# Reading a nanobody interface on a bacterial RNA polymerase domain

## How the starting design sits

The target is an RNA polymerase alpha subunit C-terminal domain-containing protein from Bacteria. The binder is a nanobody, a single antibody domain that usually grips its target through three loops, CDR1, CDR2 and CDR3. Both the structures and the rankings here come from computation, not from experiment, so every statement about binding is a prediction.

Target sequence: MNSAKEHILSGSSFKTVISPGIRKALVEFWGSEKIVEQPEILADLGPDSISRINRIGRKSLQQIALALDSFGYIDSSHLWLLKRNNGKN

Starting nanobody sequence: QVQLVESGGGLVQVGGSLRLSCVVSGSYFEFFSIGWYRQAPGKRREMVADITANGTTNYAGSVKGRFTISRDNAKKTSYLQMNNVKPEDTGVYYCRLDARYSYWGQGTQVTVSS

Structure prediction before any mutation:
């Protein structure tokens, strides 16, 4: 029902759900473990900013979006992944 | 809650210099790219410069070599150093935090006079 509740009960975290390769790429790019320990940062950055990382391709971005969705940081992985945040809207 | 406040605008003579500041609150500033835009009367808002979280800069051709963008993550502030200003640099200057949603400041007026 509530994916965030399921993760809390299981002891999973966003950091542990994403693959080690993605986690390493994110932490190395921003130079901080905060980027994976506080996933709301990634949700607010959006897919365009994250896709600028060379090692983050389409499949990796989809994994990030699904993890953000399952922990309740975004409403929909599909909608979040829509290319181009409308800068005015 | 993200807020951006520009300051440092004013009247400057052709060939002069001016430094703009943009203070960001309520965000993880150090993780986001930040940019400066400007809008002259009767024109569309245009990009002037941006700087990524890791310090990579980009400039509009019209300001390259004259303007320098920088950031101070400890102060959550971006600076735009404007040197050798020209009449066409006149306009309202806005800072923007490049996130899933664009966050804009209120703008600061720069007027270049001869």
């Amino acid at each position: 029902m509530n994916s965030a509740k399921e993760h809390i009960l299981s002891g999973s975290s966003f950091k542990t759900v994403i693959s080690p390769g993605i986690r390493k790429a994110l932490v190395e790019f921003w130079g901080s473990e905060k980027i994976v320990e506080q996933p709301e940062i990634l949700a607010d950055l959006g897919p365009d900013s994250i896709s600028r990382i060379n090692r983050i391709g389409r499949k990796s971005l989809q994994q990030i979006a699904l993890a953000l969705d399952s922990f309740g940081y975004i409403d929909s992985s599909h909608l979040w992944l829509l290319k181009r945040n409308n800068g005015k809207n | 809650q993200v807020q951006l406040v520009e300051s440092g605008g004013g009247l400057v003579q052709v060939g002069g210099s001016l430094r703009l500041s943009c203070v960001v609150s309520g965000s993880y500033f150090e993780f986001f790219s930040i940019g400066w835009y400007r809008q002259a009367p009767g024109k569309r808002r245009e990009m002037v410069a941006d700087i990524t979280a890791n310090g990579t800069t980009n400039y509009a051709g019209s300001v390259k070599g004259r303007f320098t963008i920088s950031r101070d993550n400890a102060k959550k502030t971006s600076y735009l150093q404007m040197n050798n200003v020209k009449p066409e640099d006149t306009g309202v200057y806005y800072c923007r935090l490049d996130a899933r949603y664009s966050y804009w400041g209120q703008g600061t007026q720069v007027t270049v006079s001869s």

Residues are numbered sequentially along each chain, not by an antibody scheme. In the starting model, CDR1 supplies three aromatic residues. The binder's Tyr28 hydrogen-bonds to the target's Glu40 and lies against Glu40 and Ile41. Phe31 sits among the target's Trp30, Ser32, Lys34, Ile35 and Ile41, and its backbone hydrogen-bonds to Trp30. Phe32 covers Asp44 and Leu45.

CDR3 approaches from another side. Its Asp98 forms a salt bridge with the target's Arg52, the backbone of Ala99 bonds to Asn85, and Arg100 pairs backbone to backbone with Asp44 and Leu45 while its side chain reaches Trp80. Ser102 rests on Gly87.

Each mutant below is built on the incumbent, the best-ranked design so far, which at first is this starting design.

## The CDR1 aromatics and the CDR3 rim

What happens when a mutant carries arginine in place of Tyr28 and leucine in place of Phe32, both in CDR1?

Result: It scores far below the incumbent, which stays. Tyr28 had held Glu40 and Ile41, and Phe32 had covered Asp44 and Leu45; the model cannot place either new side chain reliably. Losing two aromatic rings at once may be the cost, but the pair cannot be separated here.

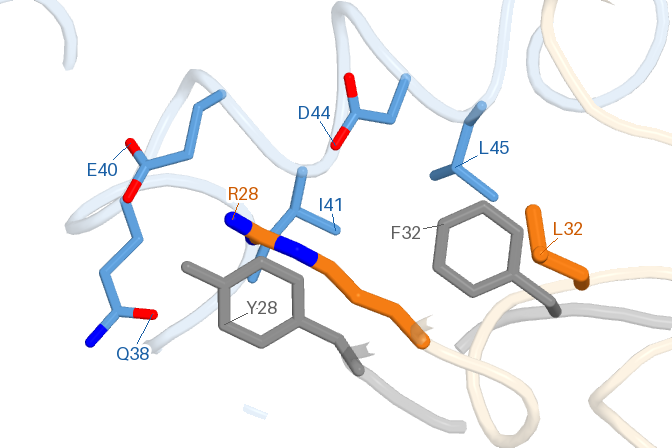
Close-up of arginine in place of Tyr28 and leucine in place of Phe32, with the old side chains gray, the new ones orange, and the target's Gln38, Glu40, Ile41, Asp44 and Leu45 blue. In every panel, a dashed line is a polar contact in that particular model; the description keeps to bonds found in a majority of the models.

What if only Phe32 changes, with isoleucine in place of Phe32?

Result: This mutant ranks worse, and the incumbent is kept. Phe32 had lain across the target's Asp44 and Leu45, whereas isoleucine only grazes Leu45. The binder's Ser27 gains a backbone hydrogen bond to Lys34, but Asp98 loses its salt bridge with Arg52. A likely reason is that isoleucine lacks the broad, flat ring that covered this spot.

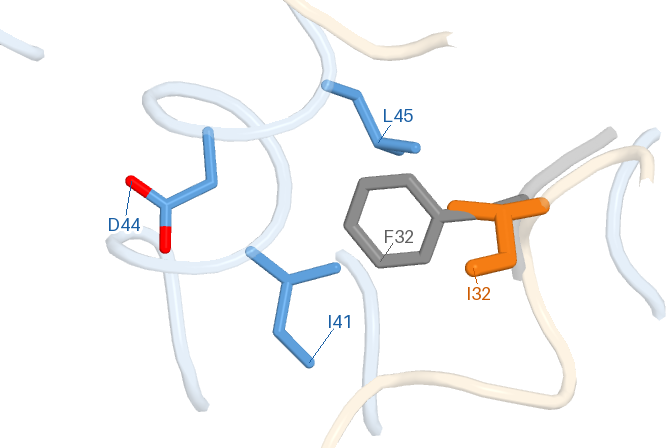
Close-up of isoleucine in place of Phe32, with the target's Ile41, Asp44 and Leu45.

Can the far end of CDR3 do more, with glutamate in place of Ser102?

Result: The calculation puts it level with the incumbent, which is not replaced. Serine had rested on the target's Gly87 alone. Glutamate spreads over Asn85, Asn86 and Gly87, and its side chain hydrogen-bonds to the backbone of Gly87. Extra contacts do not always raise a rank; perhaps holding a long, charged side chain still costs about what it earns.

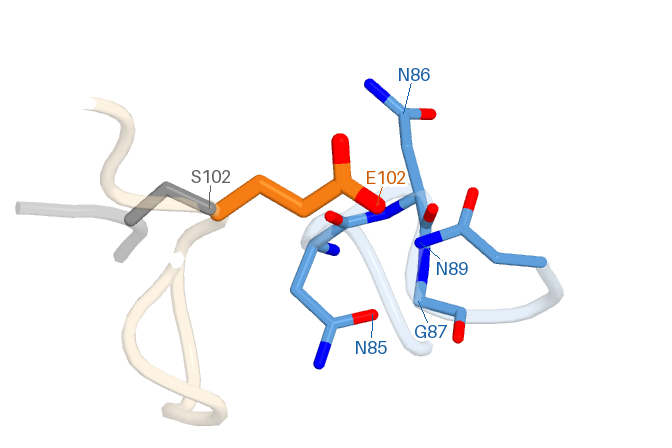
Close-up of glutamate in place of Ser102, with the target's Asn85, Asn86, Gly87 and Asn89.

Does a longer polar side chain help at the end of CDR1, with glutamine in place of Ser33?

Result: No real change is predicted, and the incumbent carries on. Serine had only brushed the target's Arg52, while glutamine hydrogen-bonds to it. Elsewhere, the backbone of the binder's Ala99 loses its bond to Asn85. One polar contact gained against one lost would fit an even result.

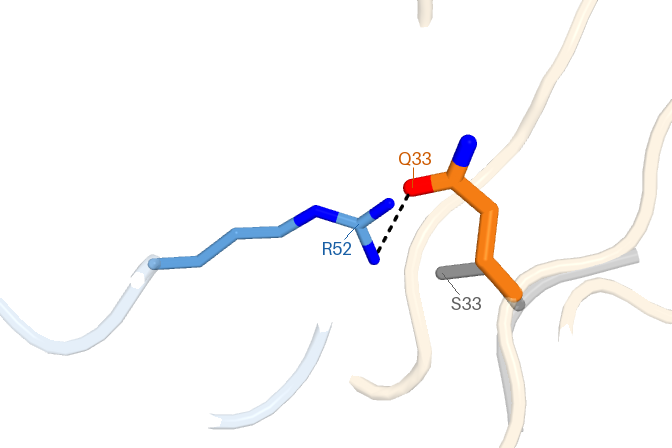
Close-up of glutamine in place of Ser33, with the target's Arg52.

How does the center of CDR1 respond to leucine in place of Phe31?

Result: The replacement is strongly disfavored by the calculation, so the incumbent remains. Phe31 had been surrounded by Trp30, Ser32, Lys34, Ile35 and Ile41 of the target, with a backbone hydrogen bond to Trp30. Leucine has no dependable position in the model. It is also nonpolar, so the missing aromatic ring is the likelier problem.

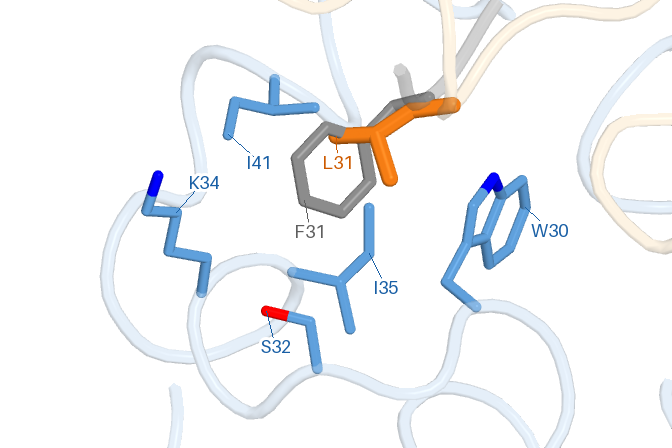
Close-up of leucine in place of Phe31, with the target's Trp30, Ser32, Lys34, Ile35 and Ile41.

And if two CDR1 aromatics go together, with arginine in place of Tyr28 and valine in place of Phe31?

Result: The mutant is expected to hurt binding badly, and it is set aside. Neither new residue is placed with any certainty, so the old contacts, Tyr28 with Glu40 and Ile41 and Phe31 with its surrounding group, cannot be counted on. Valine is small and has no ring, which may leave much of the Phe31 site unfilled, though the share owed to each replacement is unknown.

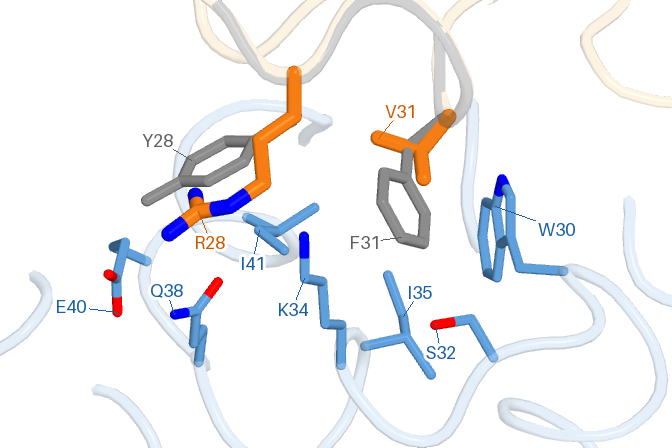
Close-up of valine in place of Phe31 and arginine in place of Tyr28, laid onto the earlier design's pose, with the target's Trp30, Ser32, Lys34, Ile35, Gln38, Glu40 and Ile41.

What follows from changing both loops, with leucine in place of Phe32 in CDR1 and proline in place of Arg100 in CDR3?

Result: It underperforms the incumbent in silico and is not carried forward. Leucine merely skims the target's Leu45. Proline touches Leu45, Gly46 and Lys83, but the backbone pairing of residue 100 with Asp44 and Leu45 is gone, as is Ala99's backbone bond to Asn85. Asp98 does find a salt bridge with Lys88. Proline's rigid backbone may disturb the pairing, but the two replacements cannot be judged apart.

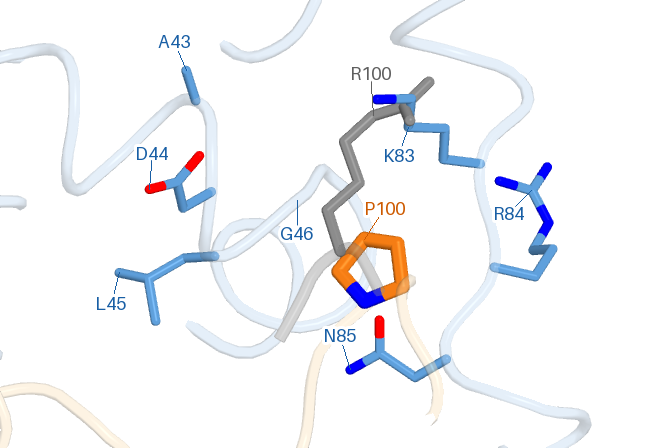
Close-up of proline in place of Arg100, with the target's Ala43, Asp44, Leu45, Gly46, Lys83, Arg84 and Asn85.

## From the start of CDR1 to the middle of CDR3

What does a greasy residue do at the start of CDR1, with leucine in place of Ser27?

Result: This mutant ranks better and becomes the incumbent. Ser27 had no lasting contact with the target, and leucine just reaches Asp44. Its neighbor Tyr28 now leans on Lys34 and Gln38 and hydrogen-bonds to Gln38. Against that, Phe31's backbone bond to Trp30 and Asp98's salt bridge with Arg52 disappear. The contacts do not fully explain the gain; the shift of Tyr28 may contribute.

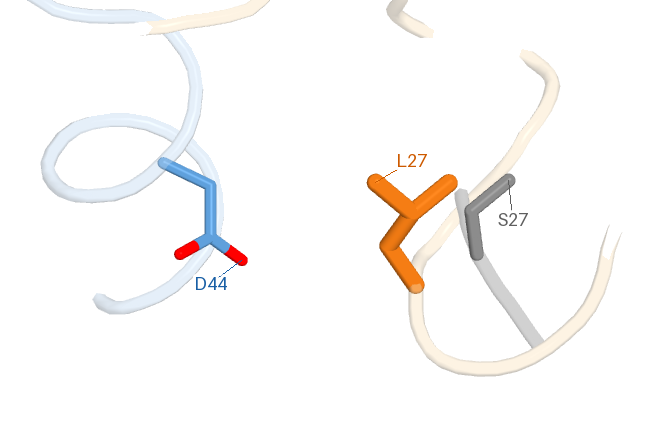
Close-up of leucine in place of Ser27, with the target's Asp44.

Can CDR3 manage without a side chain, with glycine in place of Arg100?

Result: It ranks far worse, and the Leu27 design stays. Glycine keeps the backbone pairing with Asp44 and Leu45 but loses arginine's packing on Gly46 and Trp80. Asp98 regains its salt bridge with Arg52, while Tyr28 leaves Glu40 and the binder's Glu30 loses a salt bridge with Lys34. Glycine's flexibility may make the loop harder to hold in shape.

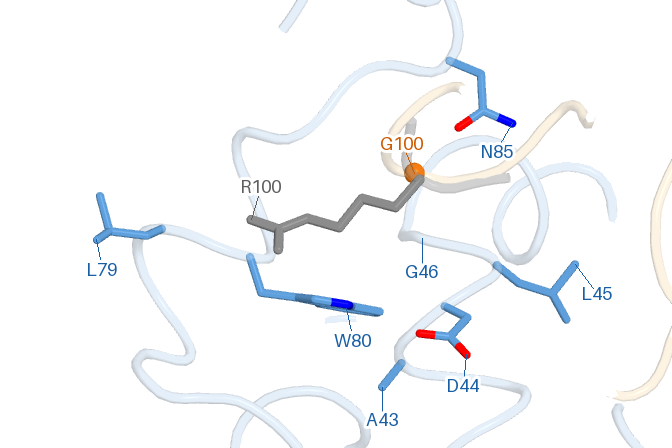
Close-up of glycine in place of Arg100, with the target's Ala43, Asp44, Leu45, Gly46, Leu79, Trp80 and Asn85.

What do tyrosine in place of Phe32 and asparagine in place of Ser102 do together?

Result: The pair outperforms the incumbent in silico and takes its place. Tyr32 keeps the packing on the target's Asp44 and Leu45 and adds a hydrogen bond to Asp44. Asn102 has no steady contact, where serine had light ones. Tyr103 also gains a bond to Asp44, Phe31's backbone bonds to Trp30 again, and Asp98 rejoins Arg52. Arg100 loses its backbone bond to Leu45 and its packing on Gly46, and Tyr101 leaves Lys88. The added hydroxyl on residue 32 is a plausible source of the gain, but this mutant alone cannot prove it.

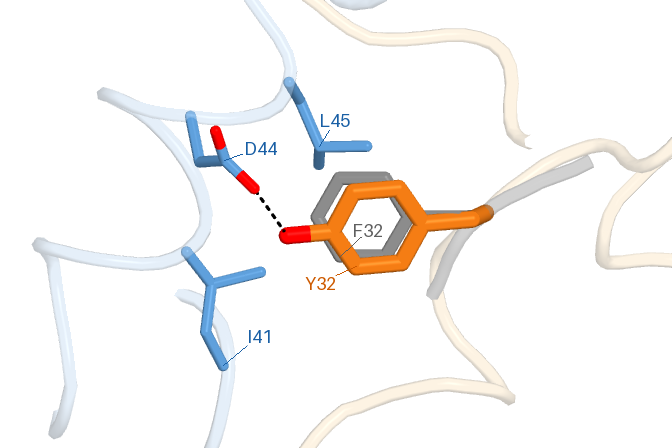
Close-up of tyrosine in place of Phe32, with the target's Ile41, Asp44 and Leu45.

How much rests on the end of CDR3, tested by histidine in place of Tyr103?

Result: The mutant scores far below the incumbent, which holds. Tyr103 had both hydrogen-bonded to the target's Asp44 and packed on it; histidine makes no stable contact at all. Histidine is smaller and has no hydroxyl, so it probably cannot stand in for tyrosine here.

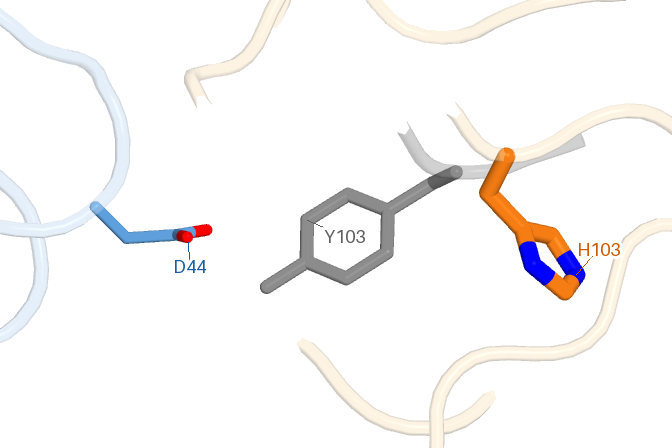
Close-up of histidine in place of Tyr103, with the target's Asp44.

What if asparagine in place of Phe31 is joined by leucine in place of Arg100?

Result: The calculation strongly disfavors the pair, and the incumbent is unchanged. Phe31 had its full set of contacts around Trp30, Ile35 and Ile41. Arg100 had touched Trp80 and Lys83, with its side chain bonded to the backbone of Ala43 and its own backbone paired with Asp44. Neither replacement can be positioned with confidence. Polar asparagine suits a largely nonpolar site poorly, which may explain part of the loss; leucine's part is unclear.

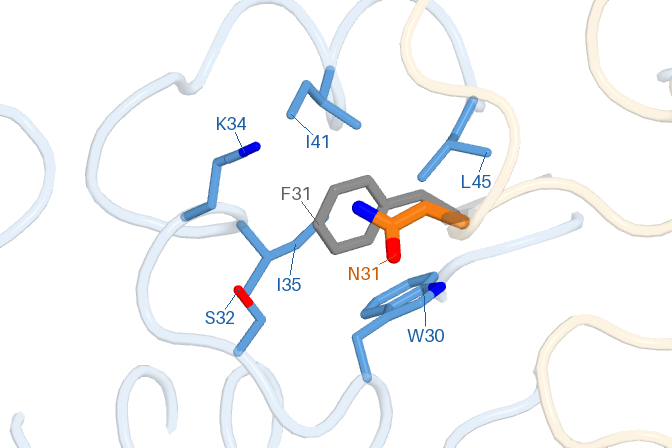
Close-up of asparagine in place of Phe31, laid onto the earlier design's pose, with the target's Trp30, Ser32, Lys34, Ile35, Ile41 and Leu45.

And a small side chain at the same CDR3 position, with alanine in place of Arg100?

Result: It is favored by the calculation and becomes the new incumbent. Arginine's bond to the backbone of Ala43 and its packing on Trp80 are lost. Alanine still touches Lys83, and its backbone pairs with both Asp44 and Leu45 and bonds to Asn85. Tyr101 now also rests on Asp44. A small residue, less flexible than glycine, may let the backbone settle against the target.

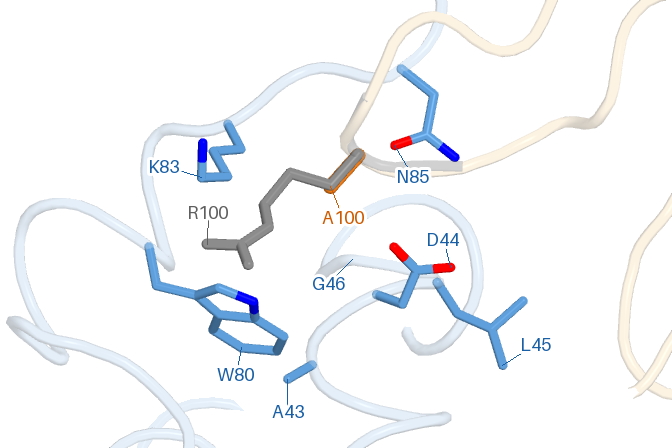
Close-up of alanine in place of Arg100, with the target's Ala43, Asp44, Leu45, Gly46, Trp80, Lys83 and Asn85.

## CDR2, the CDR1 base and the end of CDR3

Can CDR2 join in, with leucine in place of Ala53?

Result: The mutant ranks about even, so the incumbent stays. Alanine had hardly met the target's Trp30, while leucine packs against Phe29 and Trp30. Tyr28 loses its hydrogen bond to Gln38, which may offset the new nonpolar contact.

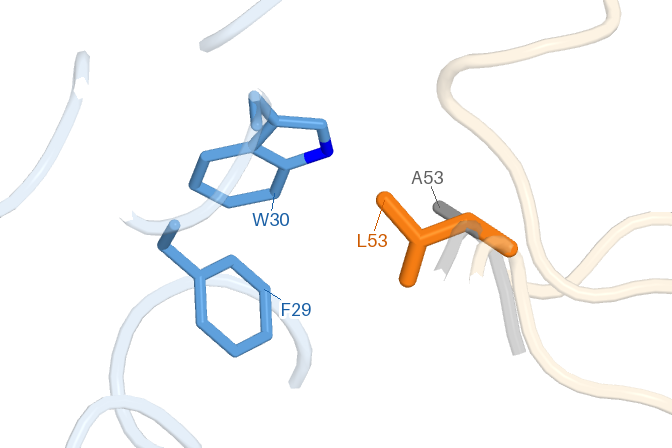
Close-up of leucine in place of Ala53, with the target's Phe29 and Trp30.

Does a slight trim at the base of CDR1 matter, with valine in place of Ile34?

Result: Hardly at all; the score is neither clearly above nor below, and the incumbent is retained. Neither side chain has a steady target contact. Asn54 in CDR2 gains a side-chain hydrogen bond to the backbone of Phe29, without a visible benefit. The two residues are alike in shape and polarity, which fits.

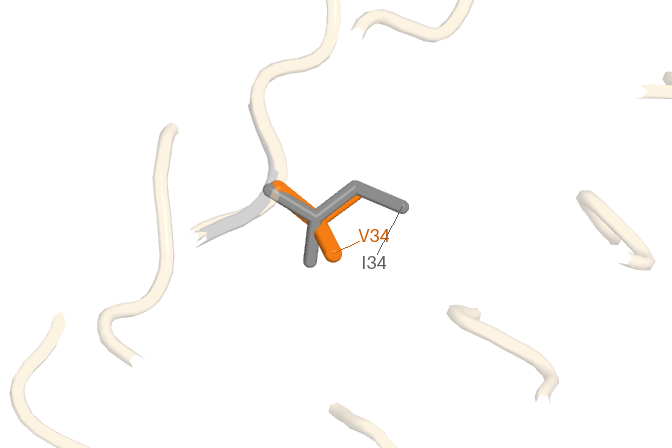
Close-up of valine in place of Ile34, with no target residue close enough to be drawn.

What about a nonpolar residue in CDR2, with isoleucine in place of Thr56?

Result: It is expected neither to help nor to hurt, and it is not adopted. Position 56 lacks a lasting target contact before and after. The binder's Trp104 comes to rest on Gly87, yet the rank does not move. A position this detached from the target probably has little influence.

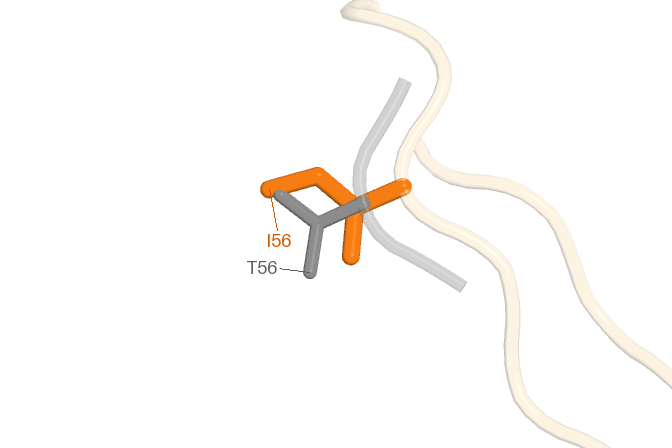
Close-up of isoleucine in place of Thr56, with no target residue close enough to be drawn.

Does a negative charge help near the end of CDR3, with aspartate in place of Asn102?

Result: The two designs are level in silico, and the incumbent continues. Asn102 had no steady contact, and aspartate only lightly meets the target's Asn86. With so little contact, the added charge seems to find no firm partner.

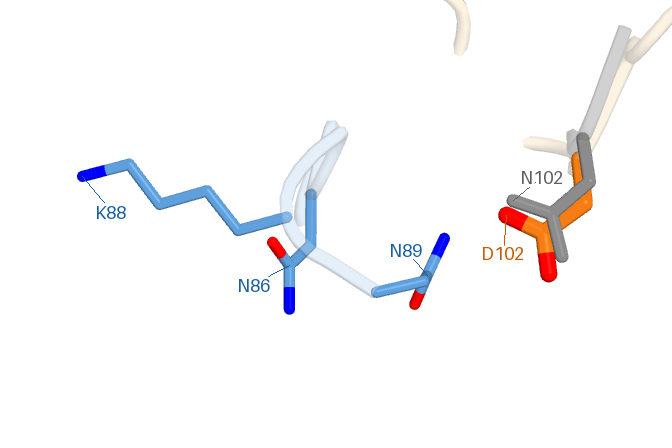
Close-up of aspartate in place of Asn102, with the target's Asn86, Lys88 and Asn89.

How much does a single hydroxyl count, with phenylalanine in place of Tyr103?

Result: It ranks far worse, and the incumbent stands. Phenylalanine still packs on the target's Asp44 but cannot make tyrosine's side-chain hydrogen bond to it. Tyr32 loses its own bond to Asp44 as well. The ring alone is apparently not enough beside this charged residue.

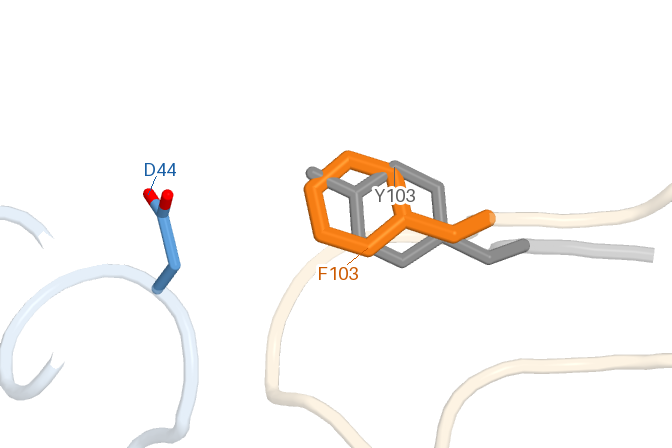
Close-up of phenylalanine in place of Tyr103, with the target's Asp44.

Is asparagine needed at position 102, or will serine in place of Asn102 do?

Result: Serine performs about equally, so the incumbent is kept. It only brushes Asn86, where asparagine had no steady contact, and Tyr101 loses its packing on Asp44. This restores the starting residue at 102 while leaving Tyr32 in place, which suggests that Asn102 adds little in this setting.

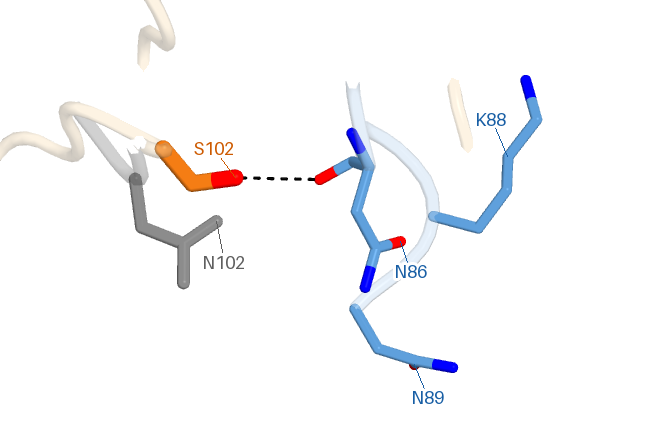
Close-up of serine in place of Asn102, with the target's Asn86, Lys88 and Asn89.

## The complete interface

The best design overall carries Leu27, Tyr32, Ala100 and Asn102, and it is predicted to rank far better than the start.

Final nanobody sequence: QVQLVESGGGLVQVGGSLRLSCVVSGLYFEFYSIGWYRQAPGKRREMVADITANGTTNYAGSVKGRFTISRDNAKKTSYLQMNNVKPEDTGVYYCRLDAAYNYWGQGTQVTVSS

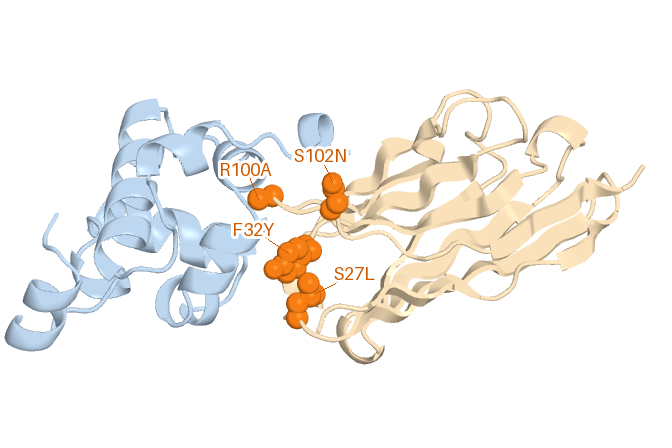
The whole final complex, with the target pale blue, the binder pale orange, and the side chains that differ from the start shown as orange spheres.

## What this target wants from a binder

The predictions favor an aromatic CDR1 face. Position 31 wants phenylalanine, set among the target's Trp30, Lys34, Ile35 and Ile41: leucine alone is far worse, and valine and asparagine also fail, though each came with a partner. Tyrosine at 28 looks useful beside Lys34, Gln38 and Ile41, but arginine was only tried there alongside other replacements.

The target's Asp44 calls for tyrosine hydroxyls. At 103 the evidence is direct, since both phenylalanine and histidine rank far worse. At 32, isoleucine alone is worse, while tyrosine improved the rank together with Asn102; because serine later does equally well at 102, tyrosine probably deserves most of that gain.

At position 100, the predictions favor a small alanine with its backbone paired to Asp44 and Leu45. Glycine is best avoided, and proline and leucine did poorly only in company, so their own effects stay open. Leucine at 27 is favored, for reasons the contacts only partly show. The salt bridge from Asp98 to Arg52 is present in the final model, but the rank once rose without it, and position 98 itself was never varied.

Positions 33, 34, 53, 56 and 102 tolerated the replacements tried. The broader lesson is to protect the aromatic CDR1 contacts and the hydroxyls at Asp44 first, and not to expect added contacts at the edge to improve the prediction by themselves.